# Nanobody side chains at a helical site on a DUF732 protein

Target, a DUF732 domain-containing protein from Actinomycetes: MLKFSAAFAGLALAATCFSPSAFAGESEYLARLDKAQVSHMSARDALSWGYLVCDKLRAGDSVPEVLTVLEDAGGFRRRHAGVIIGAAAYELCPDQYQNVMDWAHEQTHL

Starting nanobody (VHH): QVQLQESGGGLVQPGGSLRLSCAASGTISSINVMGWYRQAPGKERELVASIINVDSTRYAESVEGRFTISRDNVKNTLYLQMNSLKPEDTAMYYCRDFWYNSWGQGTQVTVSS

Folding the sequences together gives this model.
């Protein structure tokens, strides 16, 4: 009986702490894409596009420049490219979320 | 900044094969998105295939099953293996790096009997 509590608790903590692909942000990002019915693709593919968004925004690229890459290279329709950018900014790179939302807000008053 | 140089184009008979290469030099992004475009006479340039990172690939419907895009991360070289070539594949083929929006000068592929 004593071996169950100690070993189980330690193993569970170690597993969750050391798995980079099990980050809650990645799972929530994928869930947002599924909910919006973004094109059928593997989790690896979807995450690659999401991290591309994060890296380009952190490098100072504008949202329209990132949209163009997703449309041209990824073949995403503009609405789905927008979903990818929003989901990535919210779940994968929250430091970029305000940047994306500020851009989106400026488009609505045009 | 990246410089792109294509090679491997030429004249080939219908049903034949060619492999295009695109050597990339300079600064290479950690997430690398590249692709092949083609432009036939009198037509707009069109995406043929693209790849993100290692194995996330996309193909134009007209080439799917016949063309294979791949990359060698050690050599920083993008490839397009073109099998079962048709006269409709005749075009100038261009390599593109989407991170820097850089293009090569192109390599001609001519499929003629």
């Amino acid at each position: 009986m004593l071996k169950f509590s100690a070993a189980f608790a330690g193993l569970a903590l170690a597993a969750t702490c050391f798995s980079p692909s099990a980050f809650a942000g990645e799972s929530e990002y994928l869930a947002r894409l599924d909910k919006a019915q973004v094109s059928h693709m593997s989790a690896r593919d979807a995450l690659s596009w999401g991290y591309l968004v994060c890296d380009k925004l952190r490098a100072g690229d504008s949202v329209p420049e990132v949209l163009t890459v997703l449309e041209d290279a990824g073949g995403f329709r503009r609405r789905h490219a927008g979903v990818i950018i929003g989901a990535a900014a919210y779940e994968l790179c929250p430091d970029q979320y305000q940047n994306v939302m500020d851009w989106a807000h400026e488009q609505t008053h045009l | 900044q990246v410089q792109l140089q294509e090679s491997g184009g030429g004249l080939v008979q219908p049903g034949g094969s060619l492999r295009l290469s695109c050597a990339a030099s300079g600064t290479i992004s950690s997430i690398n998105v590249m692709g092949w475009y083609r432009q036939a006479p009198g037509k707009e340039r069109e995406l043929v295939a693209s790849i993100i990172n290692v194995d996330s690939t996309r193909y134009a419907e007209s080439v799917e099953g016949r063309f294979t895009i791949s990359r060698d991360n050690v050599k920083n070289t993008l490839y397009l293996q073109m099998n079962s070539l048709k006269p409709e594949d005749t075009a100038m083929y261009y390599c593109r790096d989407f991170w820097y929006n850089s293009w090569g000068q192109g390599t001609q592929v001519t499929v003629s009997s």

The site was mostly helical, spanning target Arg44 to Ala59 and Val69 to Gly74, with Asp61 and Gly75 in loops. Numbering is sequential along each chain, not an antibody scheme; both chains have a residue 52 and an Asp55. All structures and binding changes here were computed from modelled interfaces, not measured.

## 1. Phe98Pro

Phe98, in the binder's CDR3, rested against target Asp72 and Ala73. With proline, predicted affinity was far lower, and no reliable binding pose emerged. Proline removes the aromatic ring and constrains the backbone, either of which could have unsettled the loop.

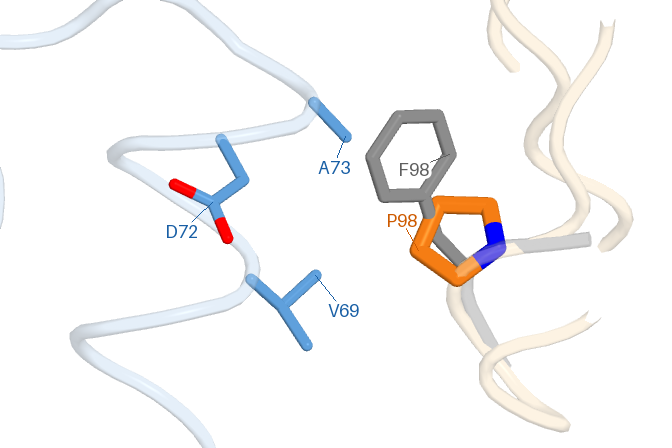
Phe98Pro beside target Val69, Asp72 and Ala73, with the old side chain gray, the new one orange and target residues blue. Dashes in these pictures mark polar contacts in a single prediction; a bond that most other predictions lack is treated as absent in the text.

## 2. Arg58Asp/Phe98Arg

CDR2's Arg58 lay against target Gly74 and hydrogen-bonded to its backbone, while Phe98 covered target Asp72 and Ala73. The candidate underperformed badly in silico and could not be placed with confidence. Reversing one charge and introducing another at a packing position were both plausible causes.

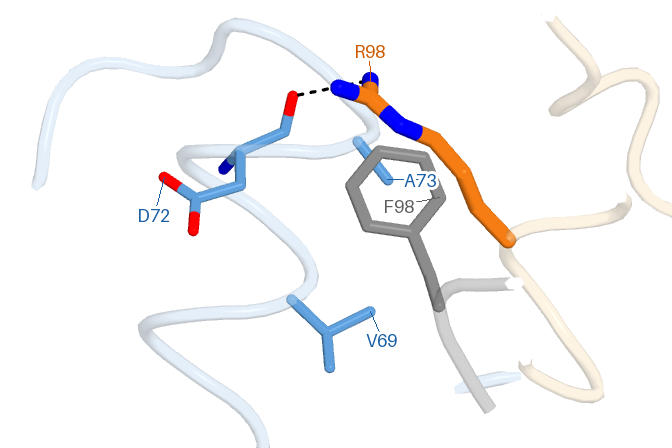
Phe98Arg with target Val69, Asp72 and Ala73.

## 3. Ile52Leu

Ile52 in CDR2 contacted target Ser48 and Trp49. The leucine candidate was far superior by the score and became the parent sequence.

Leucine kept those contacts and also reached target Leu52. Binder Arg58 gained a salt bridge to target Asp45, and binder Trp99 reached target Ala59 but lost its backbone hydrogen bond to Lys56. Leucine branches farther from the backbone than isoleucine, which probably fitted this helix face better.

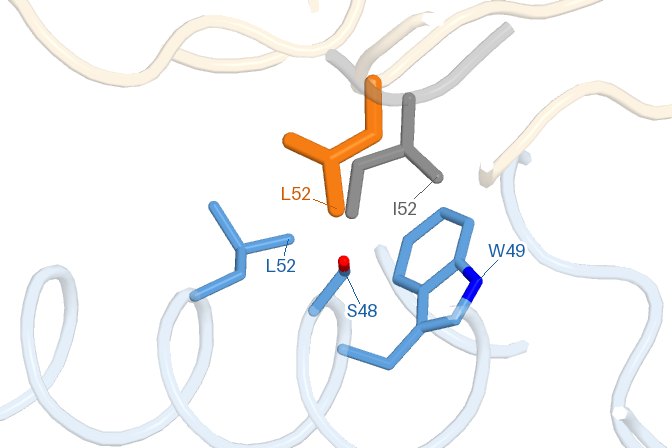
Ile52Leu with target Ser48, Trp49 and Leu52.

## 4. Arg58Ala

Binder Arg58 now paired with target Asp45, leaned on Trp49 and Gly74, and hydrogen-bonded to the Gly74 backbone. Predicted affinity was much lower with alanine, and the pose became uncertain. A methyl group presumably offered too little reach and polarity to substitute.

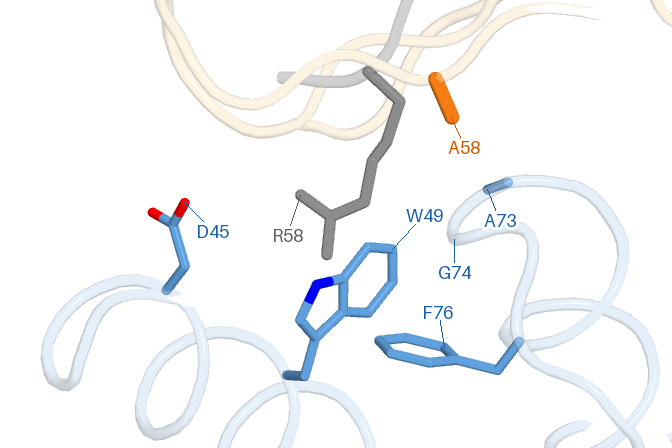
Arg58Ala with target Asp45, Trp49, Ala73, Gly74 and Phe76.

## 5. Ser56Gly

Ser56 in CDR2 made a hydrogen bond to target Asp45. This candidate was markedly inferior by the score. Glycine only grazed Asp45, which also lost its salt bridge to binder Arg58 and now had the like charge of binder Asp55 nearby. The missing hydroxyl and a looser backbone probably both mattered.

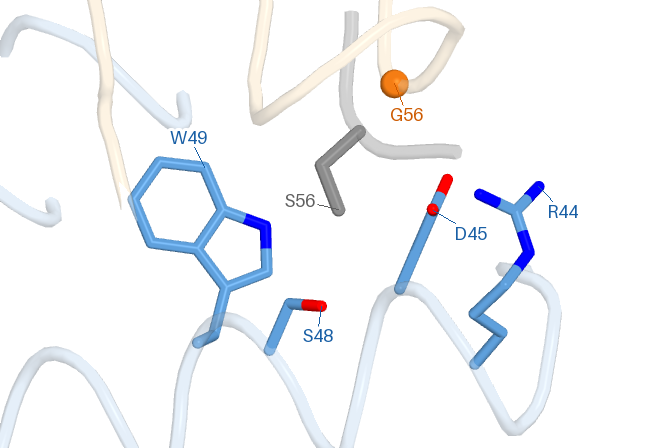
Ser56Gly with target Arg44, Asp45, Ser48 and Trp49.

## 6. Ile31Leu/Asp55Ser

CDR1's Ile31 touched target Leu52 and Asp55, and the binder's own Asp55 formed a salt bridge with target Arg44. The pair underperformed the parent sequence in silico.

Leu31 held no lasting contact, while Ser55 hydrogen-bonded to Arg44. Binder Asn53 and Arg58 lost their polar links to target Ser48 and Asp45, respectively. Lost CDR1 packing may have contributed, but neither replacement was tested alone.

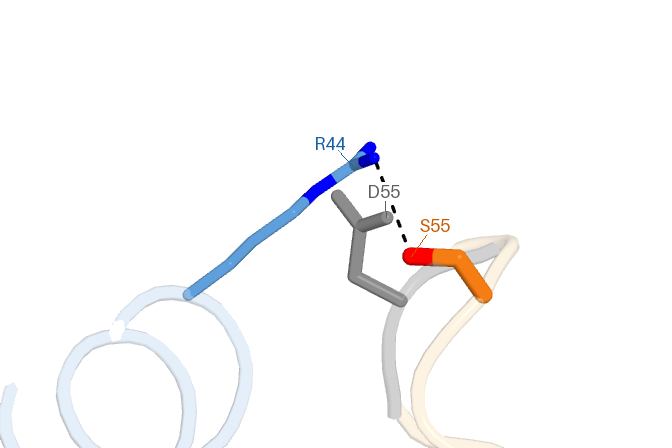
Asp55Ser with target Arg44.

## 7. Asn53His/Phe98Leu

Asn53 in CDR2 hydrogen-bonded to target Ser48, and Phe98 sat against target Asp72 and Ala73. Predicted affinity was far lower, with no dependable pose. Histidine may have been too bulky, or leucine a poor substitute for a flat ring; the effects could not be separated.

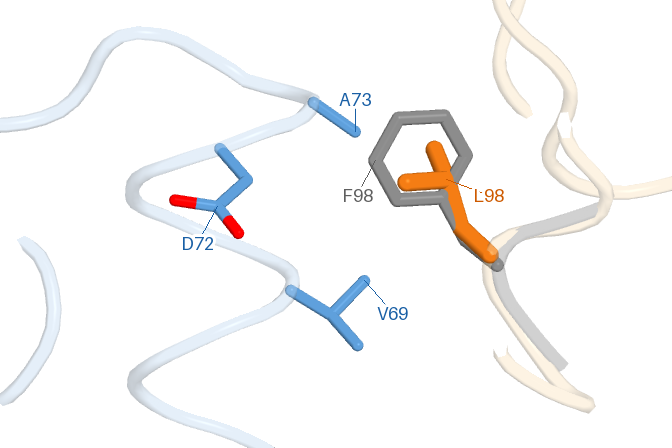
Phe98Leu, laid onto the earlier design's pose, with target Val69, Asp72 and Ala73.

## 8. Leu52Arg

Binder Leu52 nestled against target Ser48, Trp49 and Leu52. By the score, arginine was greatly inferior, and the model settled on no convincing complex. A long, charged side chain was probably hard to accommodate on this largely nonpolar patch.

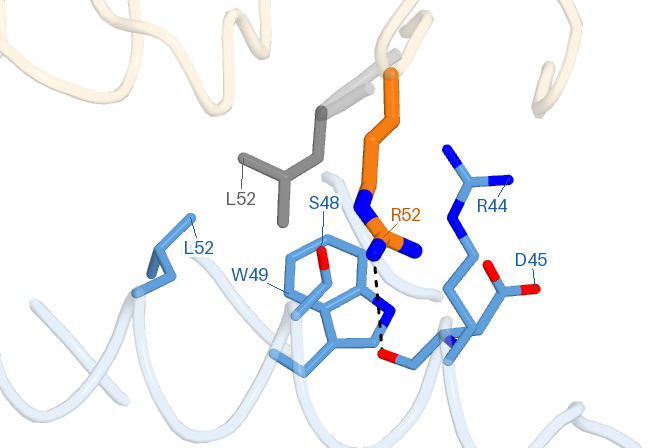
Leu52Arg with target Arg44, Asp45, Ser48, Trp49 and Leu52.

## 9. Asp55Val/Trp99Phe

Binder Asp55 paired with target Arg44, while CDR3's Trp99 spread across target Leu52, Asp55, Lys56 and Ala59. Predicted affinity was about unchanged, and the parent sequence was retained.

Val55 made no persistent contact. Phe99 kept the tryptophan's packing except at Ala59 and added a backbone hydrogen bond to target Lys56. The Arg44 salt bridge appeared dispensable here, although a gain at position 99 could have masked its loss.

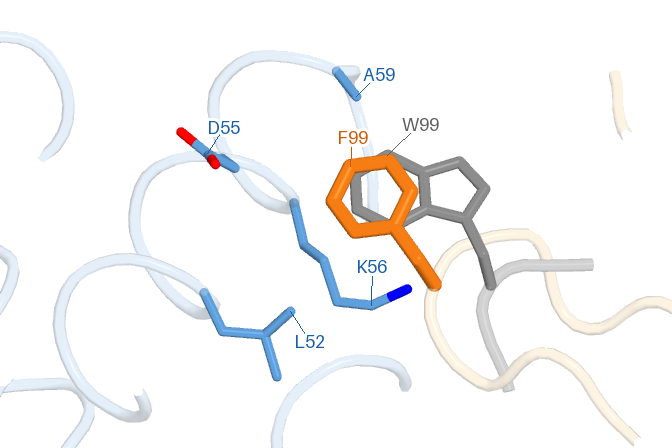
Trp99Phe with target Leu52, Asp55, Lys56 and Ala59.

## 10. Ser30Arg/Trp99Phe

Ser30 in CDR1 had no stable target contact, and Trp99 lay along target Leu52, Asp55, Lys56 and Ala59. The candidate outperformed the parent sequence in silico, and both replacements were carried forward.

Arg30 lay against target Tyr51 and formed a salt bridge with target Asp55. Phe99 contacted target Asp55 and Lys56, with a backbone hydrogen bond to the latter, while binder Arg58 lost its bridge to target Asp45. Arginine suits an aromatic ring next to an acid, which may explain the gain, but neither replacement was isolated.

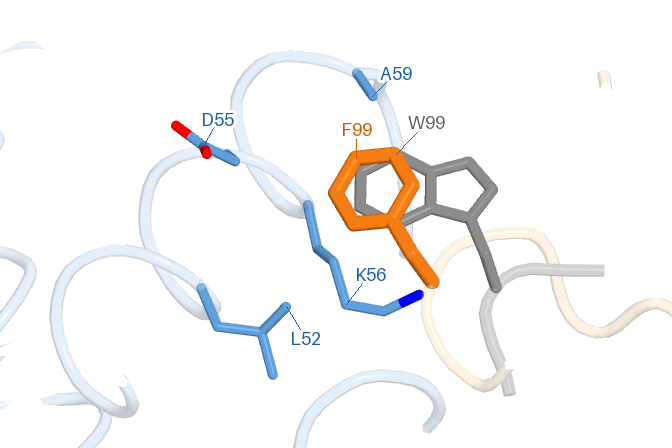
Trp99Phe with target Leu52, Asp55, Lys56 and Ala59.

## 11. Arg30Leu/Leu52Ile

Binder Arg30 engaged target Tyr51 and Asp55, and binder Leu52 touched target Asp45, Ser48 and Trp49. Together the replacements gave much lower predicted affinity.

Leu30 found no consistent partner, and Ile52 kept only Ser48 and Trp49. Candidate 3 had already favored leucine at 52, so the loss could not be assigned to the missing salt bridge alone.

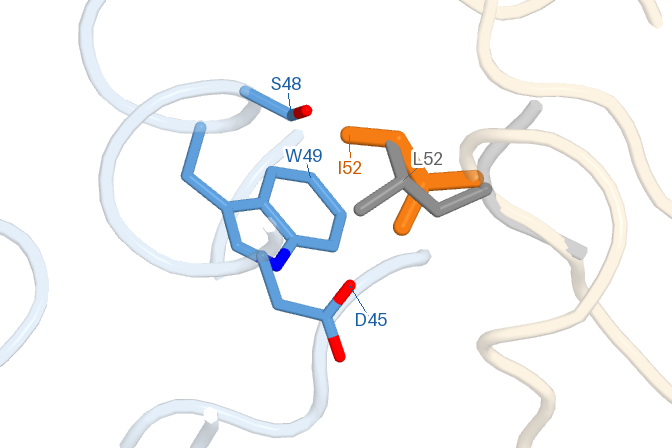
Leu52Ile with target Asp45, Ser48 and Trp49.

## 12. Val33Met

Val33 in CDR1 abutted target Trp49. Methionine underperformed by a wide margin in silico.

It reached target Ser48 and Leu52 as well as Trp49, but binder Ser50 lost its packing and hydrogen bond with target Ala73, and binder Ile31 left target Ser48. The longer side chain probably displaced its neighbors, costing more than it added.

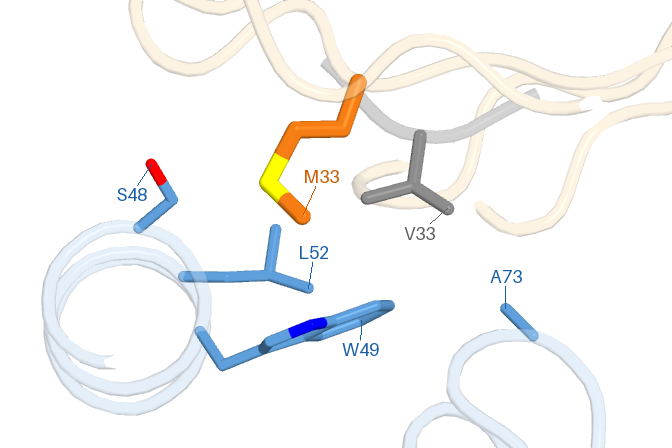
Val33Met with target Ser48, Trp49, Leu52 and Ala73.

## 13. Asn53Asp/Phe99Glu

Binder Asn53 by now only brushed target Ser48. Phe99 lay against target Asp55 and Lys56, hydrogen-bonding to Lys56 through the backbone. The candidate was inferior by the score.

Asp53 hydrogen-bonded to Ser48, but Glu99 gave up the ring's contacts and sat near target Asp55, which lost its salt bridge to binder Arg30. Lost packing and charge repulsion were plausible costs, though the pair left the cause open.

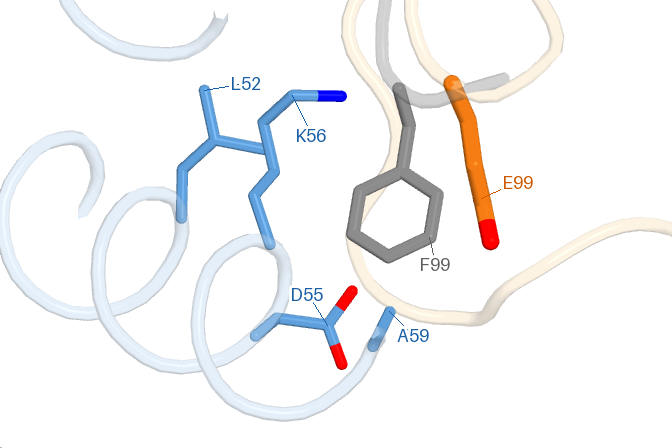
Phe99Glu with target Leu52, Asp55, Lys56 and Ala59.

## 14. Arg58Asn

In this parent sequence, binder Arg58 simply rested on target Gly74 and Gly75. Asparagine performed about equally in silico and was not adopted.

It skimmed target Asp72 through Gly75, while binder framework residues Tyr37 and Leu47 gained a hydrogen bond and packing, respectively, with Asp72. These may have compensated. Unlike alanine in candidate 4, asparagine was polar and replaced an arginine that no longer bridged to target Asp45.

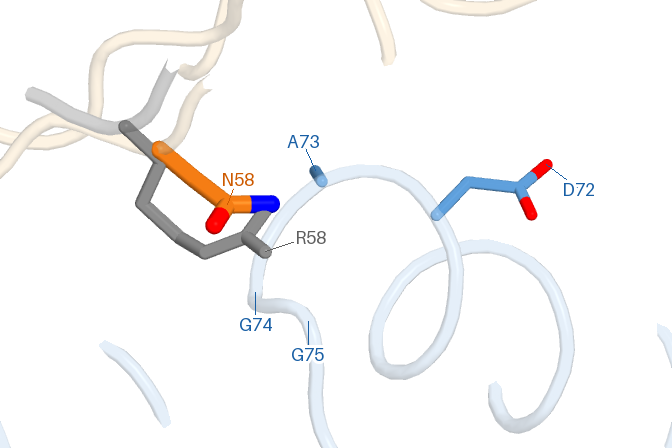
Arg58Asn with target Asp72, Ala73, Gly74 and Gly75.

## 15. Phe99Glu

This replacement alone removed the binder ring that lay against target Asp55 and Lys56. Predicted affinity was lower.

Glu99 formed a salt bridge with target Lys56 but approached target Asp61, and binder Ile31 lost contact with target Ser48 and Tyr51. As in candidate 13, glutamate ended up near another acid, suggesting that even a new ion pair could not offset repulsion and lost packing.

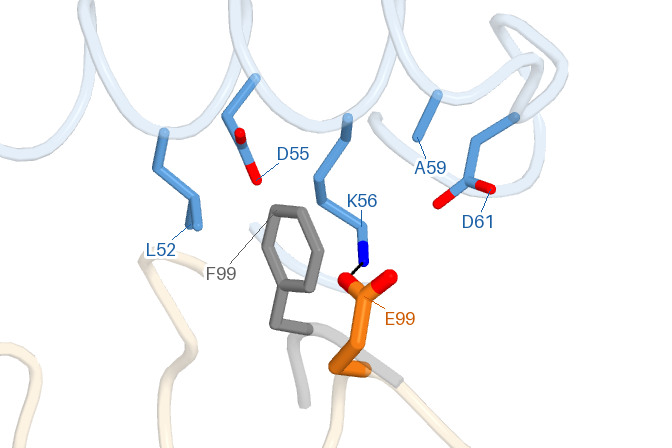
Phe99Glu with target Leu52, Asp55, Lys56, Ala59 and Asp61.

## 16. Leu52Arg

Binder Leu52 lay against target Asp45, Ser48 and Trp49 in the current parent sequence. Arginine was far inferior by the score and, as in candidate 8, gave no trustworthy pose. The nearby Asp45 apparently could not make up for placing a charge against Trp49.

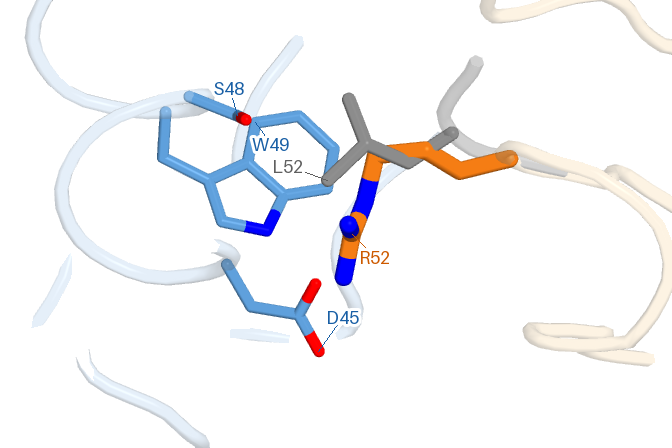
Leu52Arg with target Asp45, Ser48 and Trp49.

## What the predictions favor

Candidate 10, carrying Ser30Arg/Ile52Leu/Trp99Phe, was the best overall, with a confidently modelled interface and far higher predicted affinity than the starting nanobody.

Final sequence: QVQLQESGGGLVQPGGSLRLSCAASGTISRINVMGWYRQAPGKERELVASILNVDSTRYAESVEGRFTISRDNVKNTLYLQMNSLKPEDTAMYYCRDFFYNSWGQGTQVTVSS

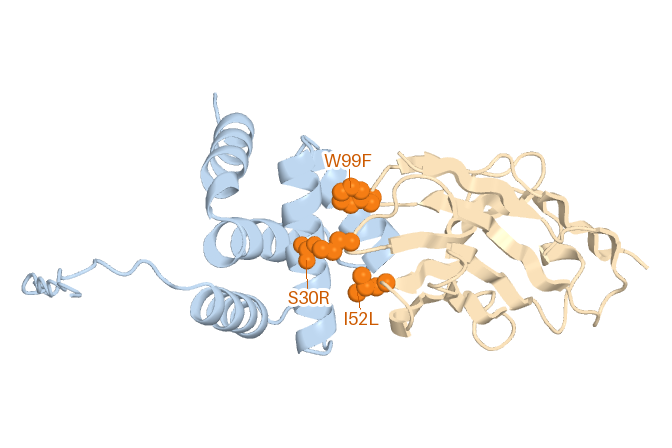
The whole final complex, with the target pale blue, the binder pale orange and side chains that differ from the start as orange spheres.

The predictions favored compact hydrophobic side chains on the target helix bearing Ser48, Trp49 and Leu52: leucine at binder position 52 and valine at 33, with Ile31 alongside. In CDR3 they favored aromatic rings, Phe98 against target Val69 and Ala73, and phenylalanine or tryptophan at 99 against target Asp55 and Lys56.

Among polar contacts, the binder's Ser56 hydroxyl at target Asp45 had the clearest support. Arg30 at target Tyr51 and Asp55 was favored only as part of a pair. Binder Ser50 at target Ala73 and binder Arg96 at target Asp72 persisted but were never varied. Position 58 accepted arginine or asparagine, and binder 55 tolerated valine alongside Trp99Phe.

The predictions argued against arginine or a return to isoleucine at binder 52, methionine at 33, glycine at 56, alanine at 58, proline at 98 and glutamate at 99. Added contacts were not favored when they came at the expense of existing packing.